# Changing a two-helix minibinder against a Pedobacter AraC-type domain

Target, an HTH araC/xylS-type domain-containing protein from Pedobacter: MSDYLKPNSCTYISPDLELVKRLQQLIESHFRQNHDHEYYAASLHLTLTRLNRITKYYINKTVYEMLQDRIHDEAKLLLSTTTLSSKQIAFELGICDPSYFGKCFRKLEGITPKIFRKNHQNTTI

Starting binder, a 63-residue minibinder: MNPWDQLFEAMQEVLARSKEEIRQAKRAGASKEEVRELKRRGRRAIQELFNEGSRAIREAERQ

A model of the two together, with the target as the first chain:
Amino acid sequence: MSDYLKPNSCTYISPDLELVKRLQQLIESHFRQNHDHEYYAASLHLTLTRLNRITKYYINKTVYEMLQDRIHDEAKLLLSTTTLSSKQIAFELGICDPSYFGKCFRKLEGITPKIFRKNHQNTTI
Amino acid sequence: MNPWDQLFEAMQEVLARSKEEIRQAKRAGASKEEVRELKRRGRRAIQELFNEGSRAIREAERQ
């Protein structure tokens, strides 16, 4: 039930910000299964070039970077909160090659998945 | 109520304020460089709001 006295009841969101919000929702729902940036642009009825222009303006990231960051964040969560192997984590994240997962993880985080888990499970446990 | 809706509404408020600040600066005779800096500040504010806000929402959802 809306409160007529709340300022929020008539709030305008620009079309570009609404697109970014919809993109965030699409990434959250699909990042494990769909790594194709063109899929996300097509789902919003945009070219990837135009969508990247919008995301760079509001987020300072391309669609690719948003997707990569979400996958990496989930990888860190799985490493710190589960006992899944790197192979199992790669599978959960739609990454066919566990060696490639490890390489990408090290590139983004600066340390291997094994060392990351050791550092974060030793700290929390 | 939805934290994502709140975040995007806050981003819209920053965008609107940035546009008004730029409009007022132009009316007051601001140089092209001053306008360019105002645009950059508005962009940074929106970008930081999204990146910090989205991280906070996701951390809260994990608990």

Domains of this family are known for binding DNA through helix-turn-helix motifs. Here the binder lays two helices against the target. Helix 1 runs along the target's Y12, I13 and S14 and the helix that follows, from L17 to Q24. Helix 2 sits by the target's K56 to N60 stretch and reaches E28, R70, D73 and L77. The site is mixed: greasy and aromatic patches lie beside lysines, arginines and acids.

Every structure and every outcome below is computed; nothing here has been measured in an assay.

In the starting model, the binder's W4, F8 and M11 cover the target's Q24, V20, K21 and L17, while D5 pairs with the target's K21. On helix 2, F50 rests on the target's I59, Q47 hydrogen-bonds to the target's backbone, and R58 and R62 form salt bridges with the target's E28 and D73. Each mutant below is built on the running best, which at first is this starting design.

## L15->R/I46->E

What happens when a leucine on helix 1 and an isoleucine on helix 2 both become charged?

Prediction: the modelled interaction gets much weaker, and the running best stays as it is. L15 only grazes the target's S14, L17 and Y58, while I46 rests against the target's Y58. In the mutant, the model no longer settles on a reliable placement for either side chain. A likely reason is that charge is a poor swap for greasy side chains beside a leucine and a tyrosine, though the pair cannot say which change does the harm.

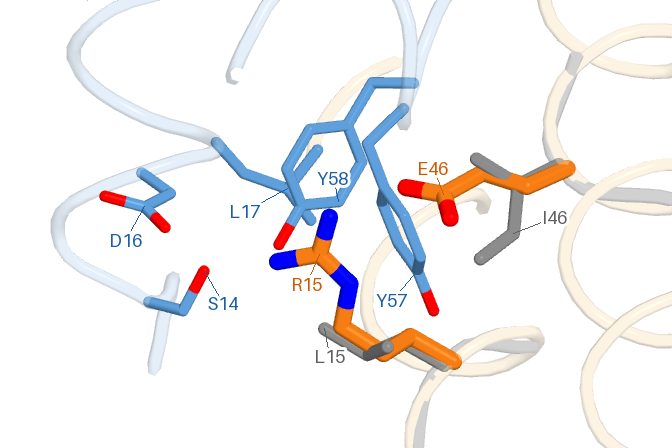
L15->R/I46->E on the binder, with the target's S14, D16, L17, Y57 and Y58. In every panel, a dashed line is a polar contact in that particular model; some don't hold up in repeat predictions, and the text doesn't count them.

## R43->P

Can a proline stand in for the arginine at position 43 of helix 2?

Prediction: no real difference, so the starting design remains the running best. R43 lies against the target's Y57, and P43 does too. The retained contact may be why little changes: the stacking surface on the tyrosine matters here more than the positive charge.

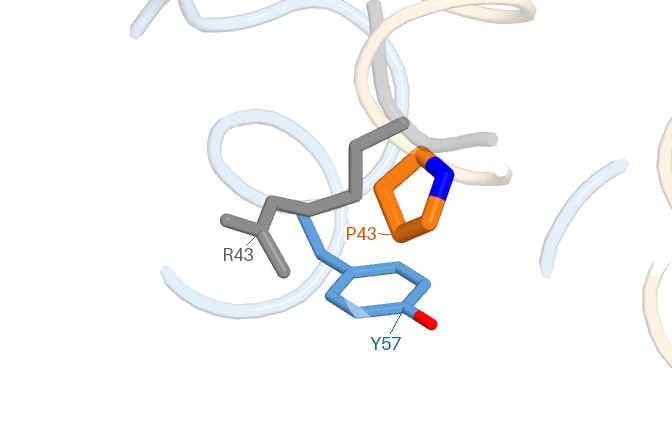
R43->P on the binder, with the target's Y57.

## F50->D/R62->M

What if helix 2 trades an aromatic for an acid at position 50, and a positive charge for a greasy side chain at 62?

Prediction: this mutant is expected to destabilize the complex severely, and it is not carried forward. F50 sits on the target's I59. R62 pairs with the target's D73 and also covers L77. Neither replacement has a dependable position in the model. The pair gives up a greasy contact and a salt bridge together, which plausibly explains the loss, but the two effects cannot be separated.

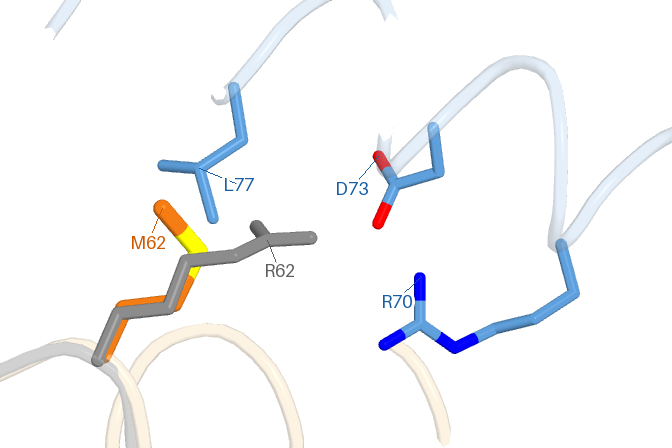
R62->M on the binder, with the target's R70, D73 and L77.

## G53->A

Does adding a single methyl group at position 53 of helix 2 matter?

Prediction: the modelled interaction stays about where it was, and so does the running best. G53 has no lasting contact with the target, and neither does A53. The small outcome fits a small change made away from the interface.

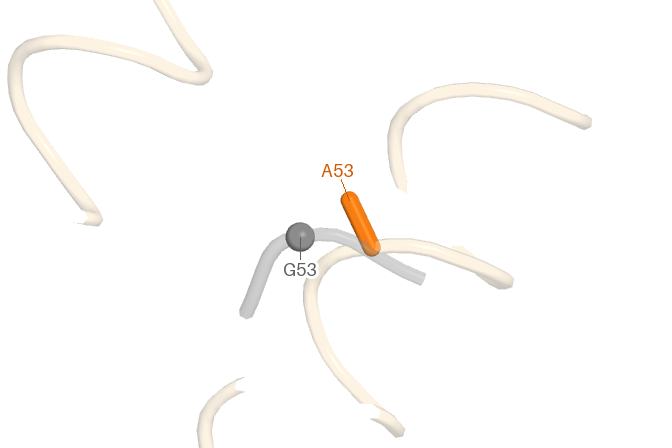
G53->A on the binder, where no target residue lies close enough to be drawn.

## E61->R

What does reversing the charge at position 61, near the end of helix 2, do?

Prediction: the change is predicted to stabilize the complex, and E61->R becomes part of the running best. E61 makes no lasting contact. R61 comes near the target's R70, a like charge that looks unhelpful on paper. The gains appear on helix 1 instead: F8 now also covers the target's Q24, and Q12 touches S14 and hydrogen-bonds to E18, while losing its contact with Y12. The contacts do not show how a change on helix 2 brings this about.

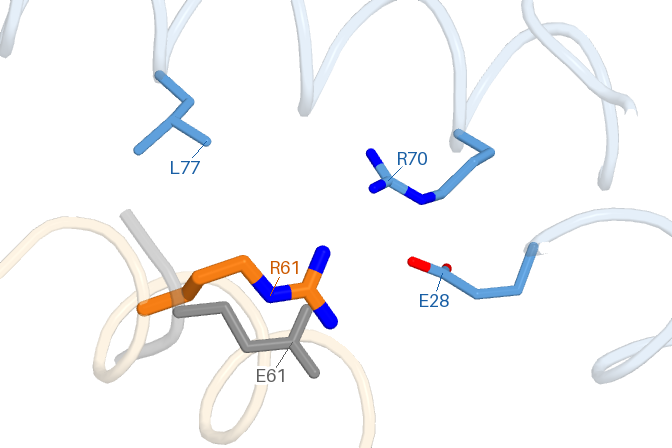
E61->R on the binder, with the target's E28, R70 and L77.

## D5->F

Could an aromatic ring replace the acid at position 5 of helix 1?

Prediction: the modelled interaction gets weaker, and the running best keeps D5. The aspartate forms a salt bridge with the target's K21; F5 still lies against that lysine but has no charge to offer it. Q12 also loses its contacts with the target's S14 and E18. The missing charge pairing is the simplest explanation.

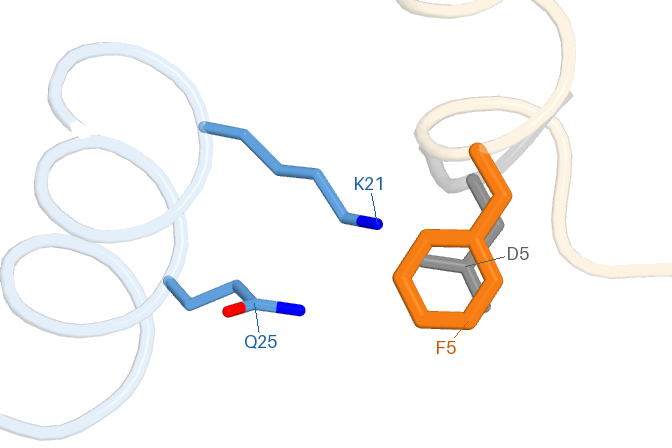
D5->F on the binder, with the target's K21 and Q25.

## A16->G/K19->A

How much do two side chains near the target's Y12 contribute when both are trimmed?

Prediction: next to nothing changes, and the mutant is not adopted. A16 only skims the target's Y12, and G16 does the same. K19 lies against that tyrosine, whereas A19 makes no steady contact. The model seems to tolerate losing the lysine's contact, perhaps because it sits at the rim of the interface.

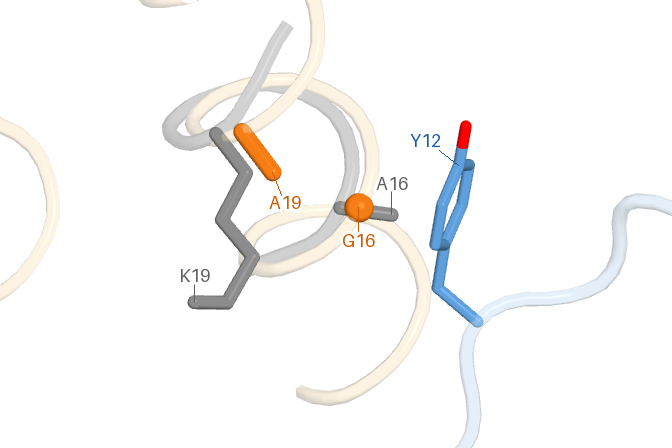
A16->G/K19->A on the binder, with the target's Y12.

## F8->Y/E13->S

What if F8 gains a hydroxyl while E13 loses its charge?

Prediction: the complex is expected to be about as stable as before, and the running best is unchanged. F8 covers the target's L17, V20, K21 and Q24. Y8 covers the same four and adds a hydrogen bond to Q24. Position 13 has no steady contact before or after. Keeping the aromatic ring probably preserves most of what this position does, while the extra hydrogen bond brings no visible gain.

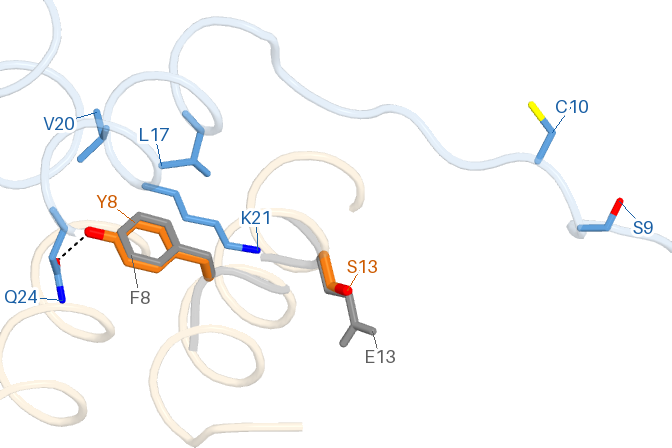
F8->Y/E13->S on the binder, with the target's S9, C10, L17, V20, K21 and Q24.

## F8->L

Is any greasy side chain enough at position 8?

Prediction: no, the modelled interaction gets far weaker, and F8 stays. L8 still reaches the target's L17 and K21 but gives up V20 and Q24. The whole pose shifts as well: Q12 loses the target's S14 and E18, and L15 loses Y12. Leucine is smaller than phenylalanine and has no flat ring, so it probably fills this spot poorly.

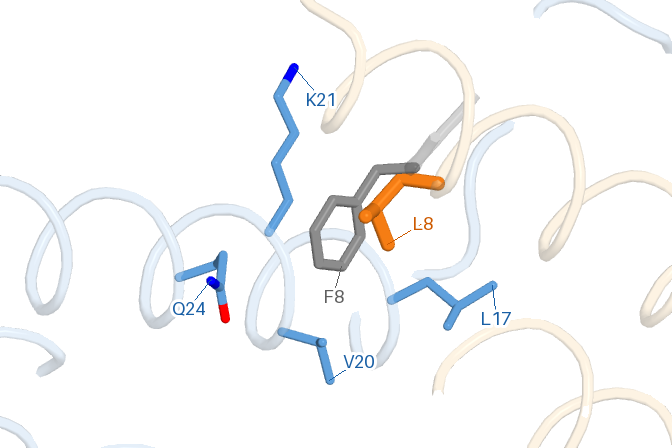
F8->L on the binder, with the target's L17, V20, K21 and Q24.

## E13->N/Q47->Y

Can a tyrosine take over from the glutamine at position 47 while E13 becomes asparagine?

Prediction: the pair is predicted to destabilize the complex, so the running best holds. Q47 hydrogen-bonds to the backbone of the target's K56 and Y57 and touches I59 and N60. Y47 keeps the touching contacts but loses both hydrogen bonds. Position 13 stays out of contact either way. The lost hydrogen bonds are the likeliest cause, though the changes are not tested apart.

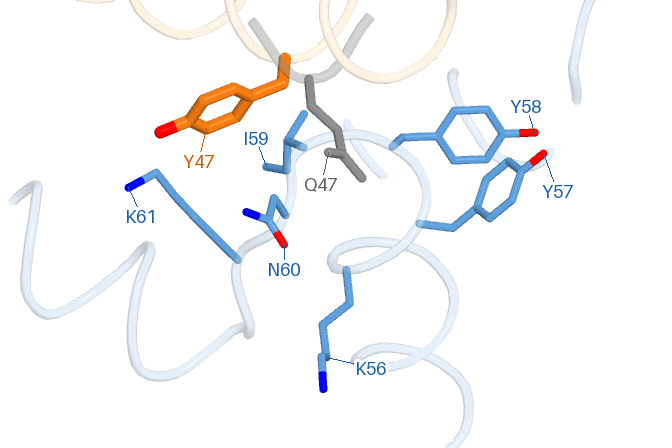
Q47->Y on the binder, with the target's K56, Y57, Y58, I59, N60 and K61.

## R43->A

Proline has already been tried at position 43; what about alanine?

Prediction: the modelled interaction gets weaker, and R43 is kept. Where arginine and proline both rest on the target's Y57, A43 has no steady contact. Helix 1 suffers too: F8 loses the target's Q24, and Q12 loses S14 and E18, against one new contact between E9 and T11. Alanine is probably too small to cover the tyrosine.

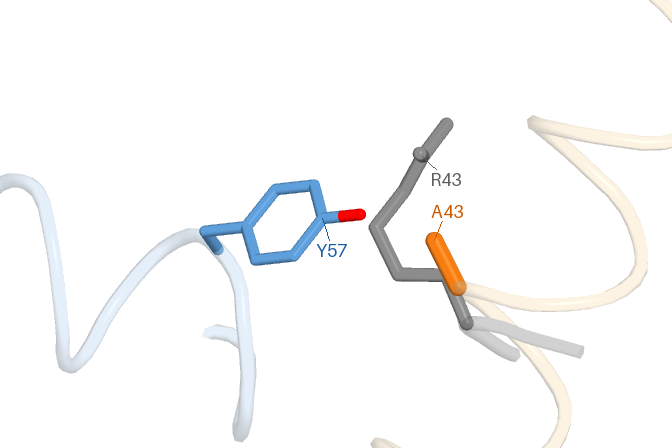
R43->A on the binder, with the target's Y57.

## F50->Y/R58->E

What if F50 gains a hydroxyl and R58 flips from positive to negative?

Prediction: the pair is expected to stabilize the complex, and both changes join E61->R in the running best. Y50 keeps the contact with the target's I59 and adds one with K61. E58 still touches the target's D73, as R58 does, but now places like charges side by side. The wider reach of Y50 may help; E58's contact offers no obvious benefit, and the pair leaves the credit undivided.

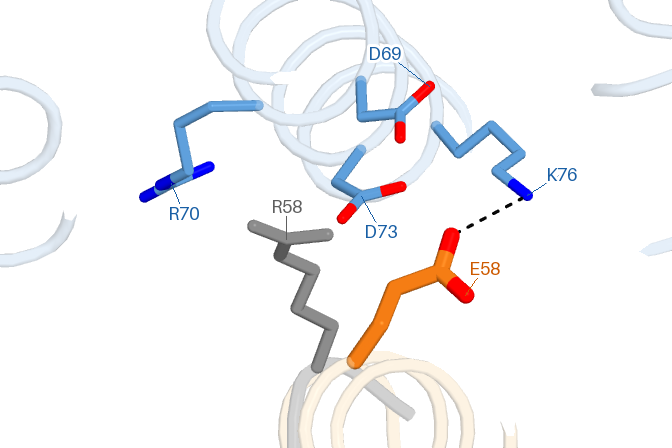
R58->E on the binder, with the target's D69, R70, D73 and K76.

## L15->A

Does helix 1 need the full leucine at position 15?

Prediction: the modelled strength hardly moves, and the running best keeps L15. The leucine lies against the target's Y12; A15 merely brushes Y12 and L17. Elsewhere A16 picks up Y12 and I46 picks up Y58, while F8 loses L17 and Q47 loses its hydrogen bond to the backbone of K56. These gains and losses may roughly cancel.

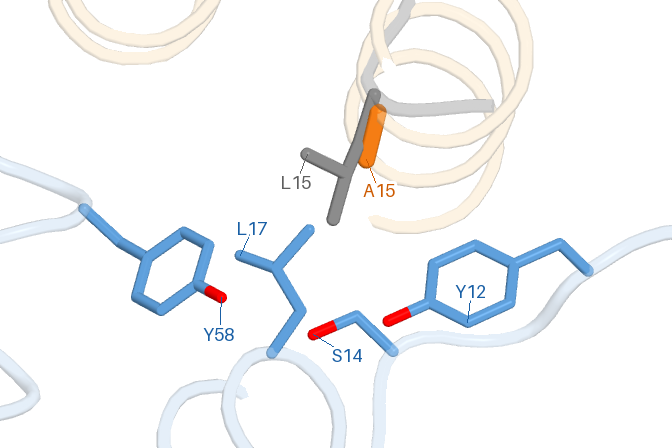
L15->A on the binder, with the target's Y12, S14, L17 and Y58.

## K19->H

Would a histidine make better use of the target's Y12?

Prediction: there is no meaningful change, and K19 stays. Both side chains lie against the target's Y12, and H19 adds a hydrogen bond to it. That addition does not register as a gain, which suggests this position has little influence on the predicted outcome.

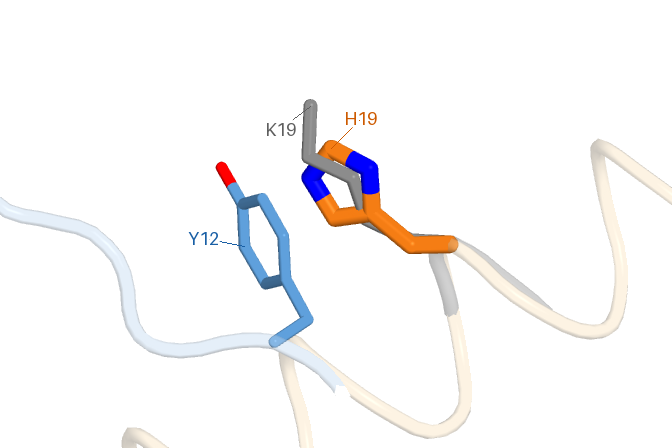
K19->H on the binder, with the target's Y12.

## W4->N/E58->N

What happens when asparagine replaces both the tryptophan at position 4 and the glutamate at 58?

Prediction: the modelled interaction gets weaker, and neither change is adopted. W4 covers the target's Q24, while N4 hydrogen-bonds to it. N58 swaps E58's like-charge closeness to the target's D73 for a hydrogen bond. Y50 gains a hydrogen bond to Q24 and R61 a salt bridge with E28, but Q47 loses its hydrogen bond to the backbone of K56. Losing the tryptophan's bulk may outweigh the new polar contacts, though the pair does not prove it.

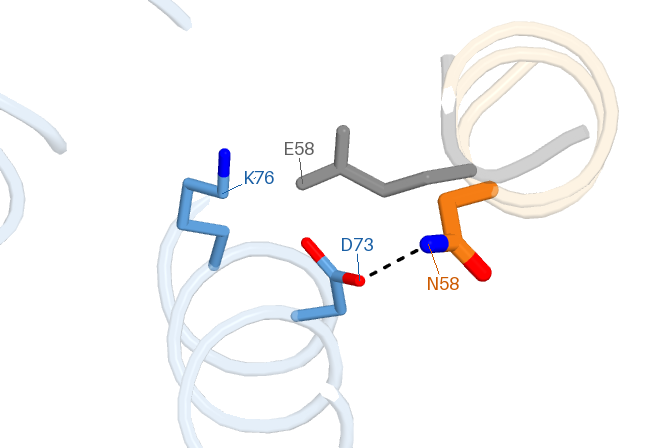
E58->N on the binder, with the target's D73 and K76.

## I46->W

Can a large aromatic at position 46 get more out of the target's tyrosines?

Prediction: the outcome is level with the running best, which keeps I46. The isoleucine only skims the target's Y58. W46 covers Y57 and Y58 and hydrogen-bonds to the backbone of Y58, and L15 gains a contact with S14. The contacts do not explain why so much added surface earns nothing.

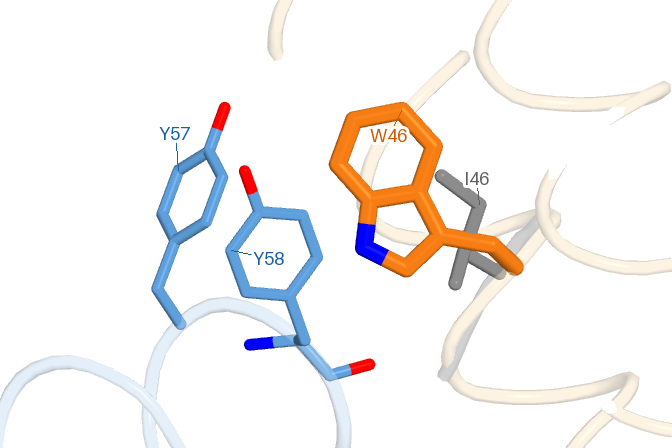
I46->W on the binder, with the target's Y57 and Y58.

## The best design

The overall best is the starting design with E61->R and F50->Y/R58->E. It is predicted to bind far more strongly than the start, and the model is confident of its interface, although real binding remains untested.

Final binder: MNPWDQLFEAMQEVLARSKEEIRQAKRAGASKEEVRELKRRGRRAIQELYNEGSRAIEEARRQ

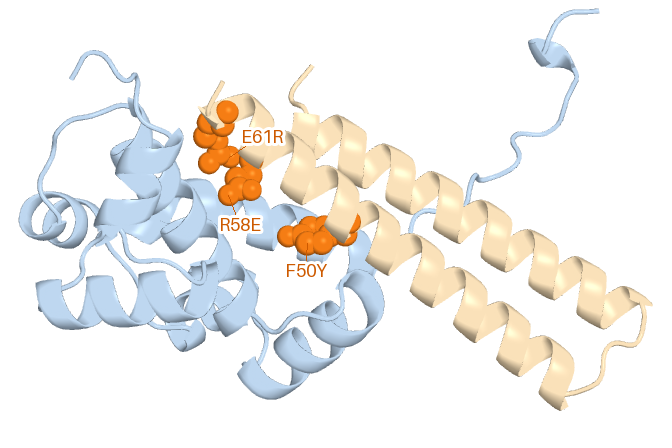
The whole final complex, with the target in pale blue, the binder in pale orange and the changed side chains as orange spheres.

## What this target wants from a binder

On helix 1, the predictions favor an aromatic at position 8, over the target's L17, V20, K21 and Q24: tyrosine holds up alongside a second change, and leucine fails badly. They favor an acid at position 5 to pair with K21. Tryptophan at position 4 looks useful over Q24, but its loss is only seen together with another change.

On helix 2, position 43 needs a side chain that covers the target's Y57; arginine and proline do, alanine does not. Glutamine at 47 suits the exposed backbone of K56 and Y57, with the doubt that comes from a paired test. Position 50 favors an aromatic over I59, and tyrosine can also touch K61. Arginine at 61 is favored on its own evidence, even though its contacts do not say why. Glutamate at 58 is favored only as tyrosine 50's partner.

The predictions advise against charge at positions 15 and 46 together, and against pairing an acid at 50 with the loss of arginine at 62. Positions 15, 19 and 46 tolerate the milder changes tried, so they offer room to vary but no predicted gain so far. The broader lesson is that an extra contact is not automatically a stronger complex: several mutants gain hydrogen bonds here without any predicted benefit.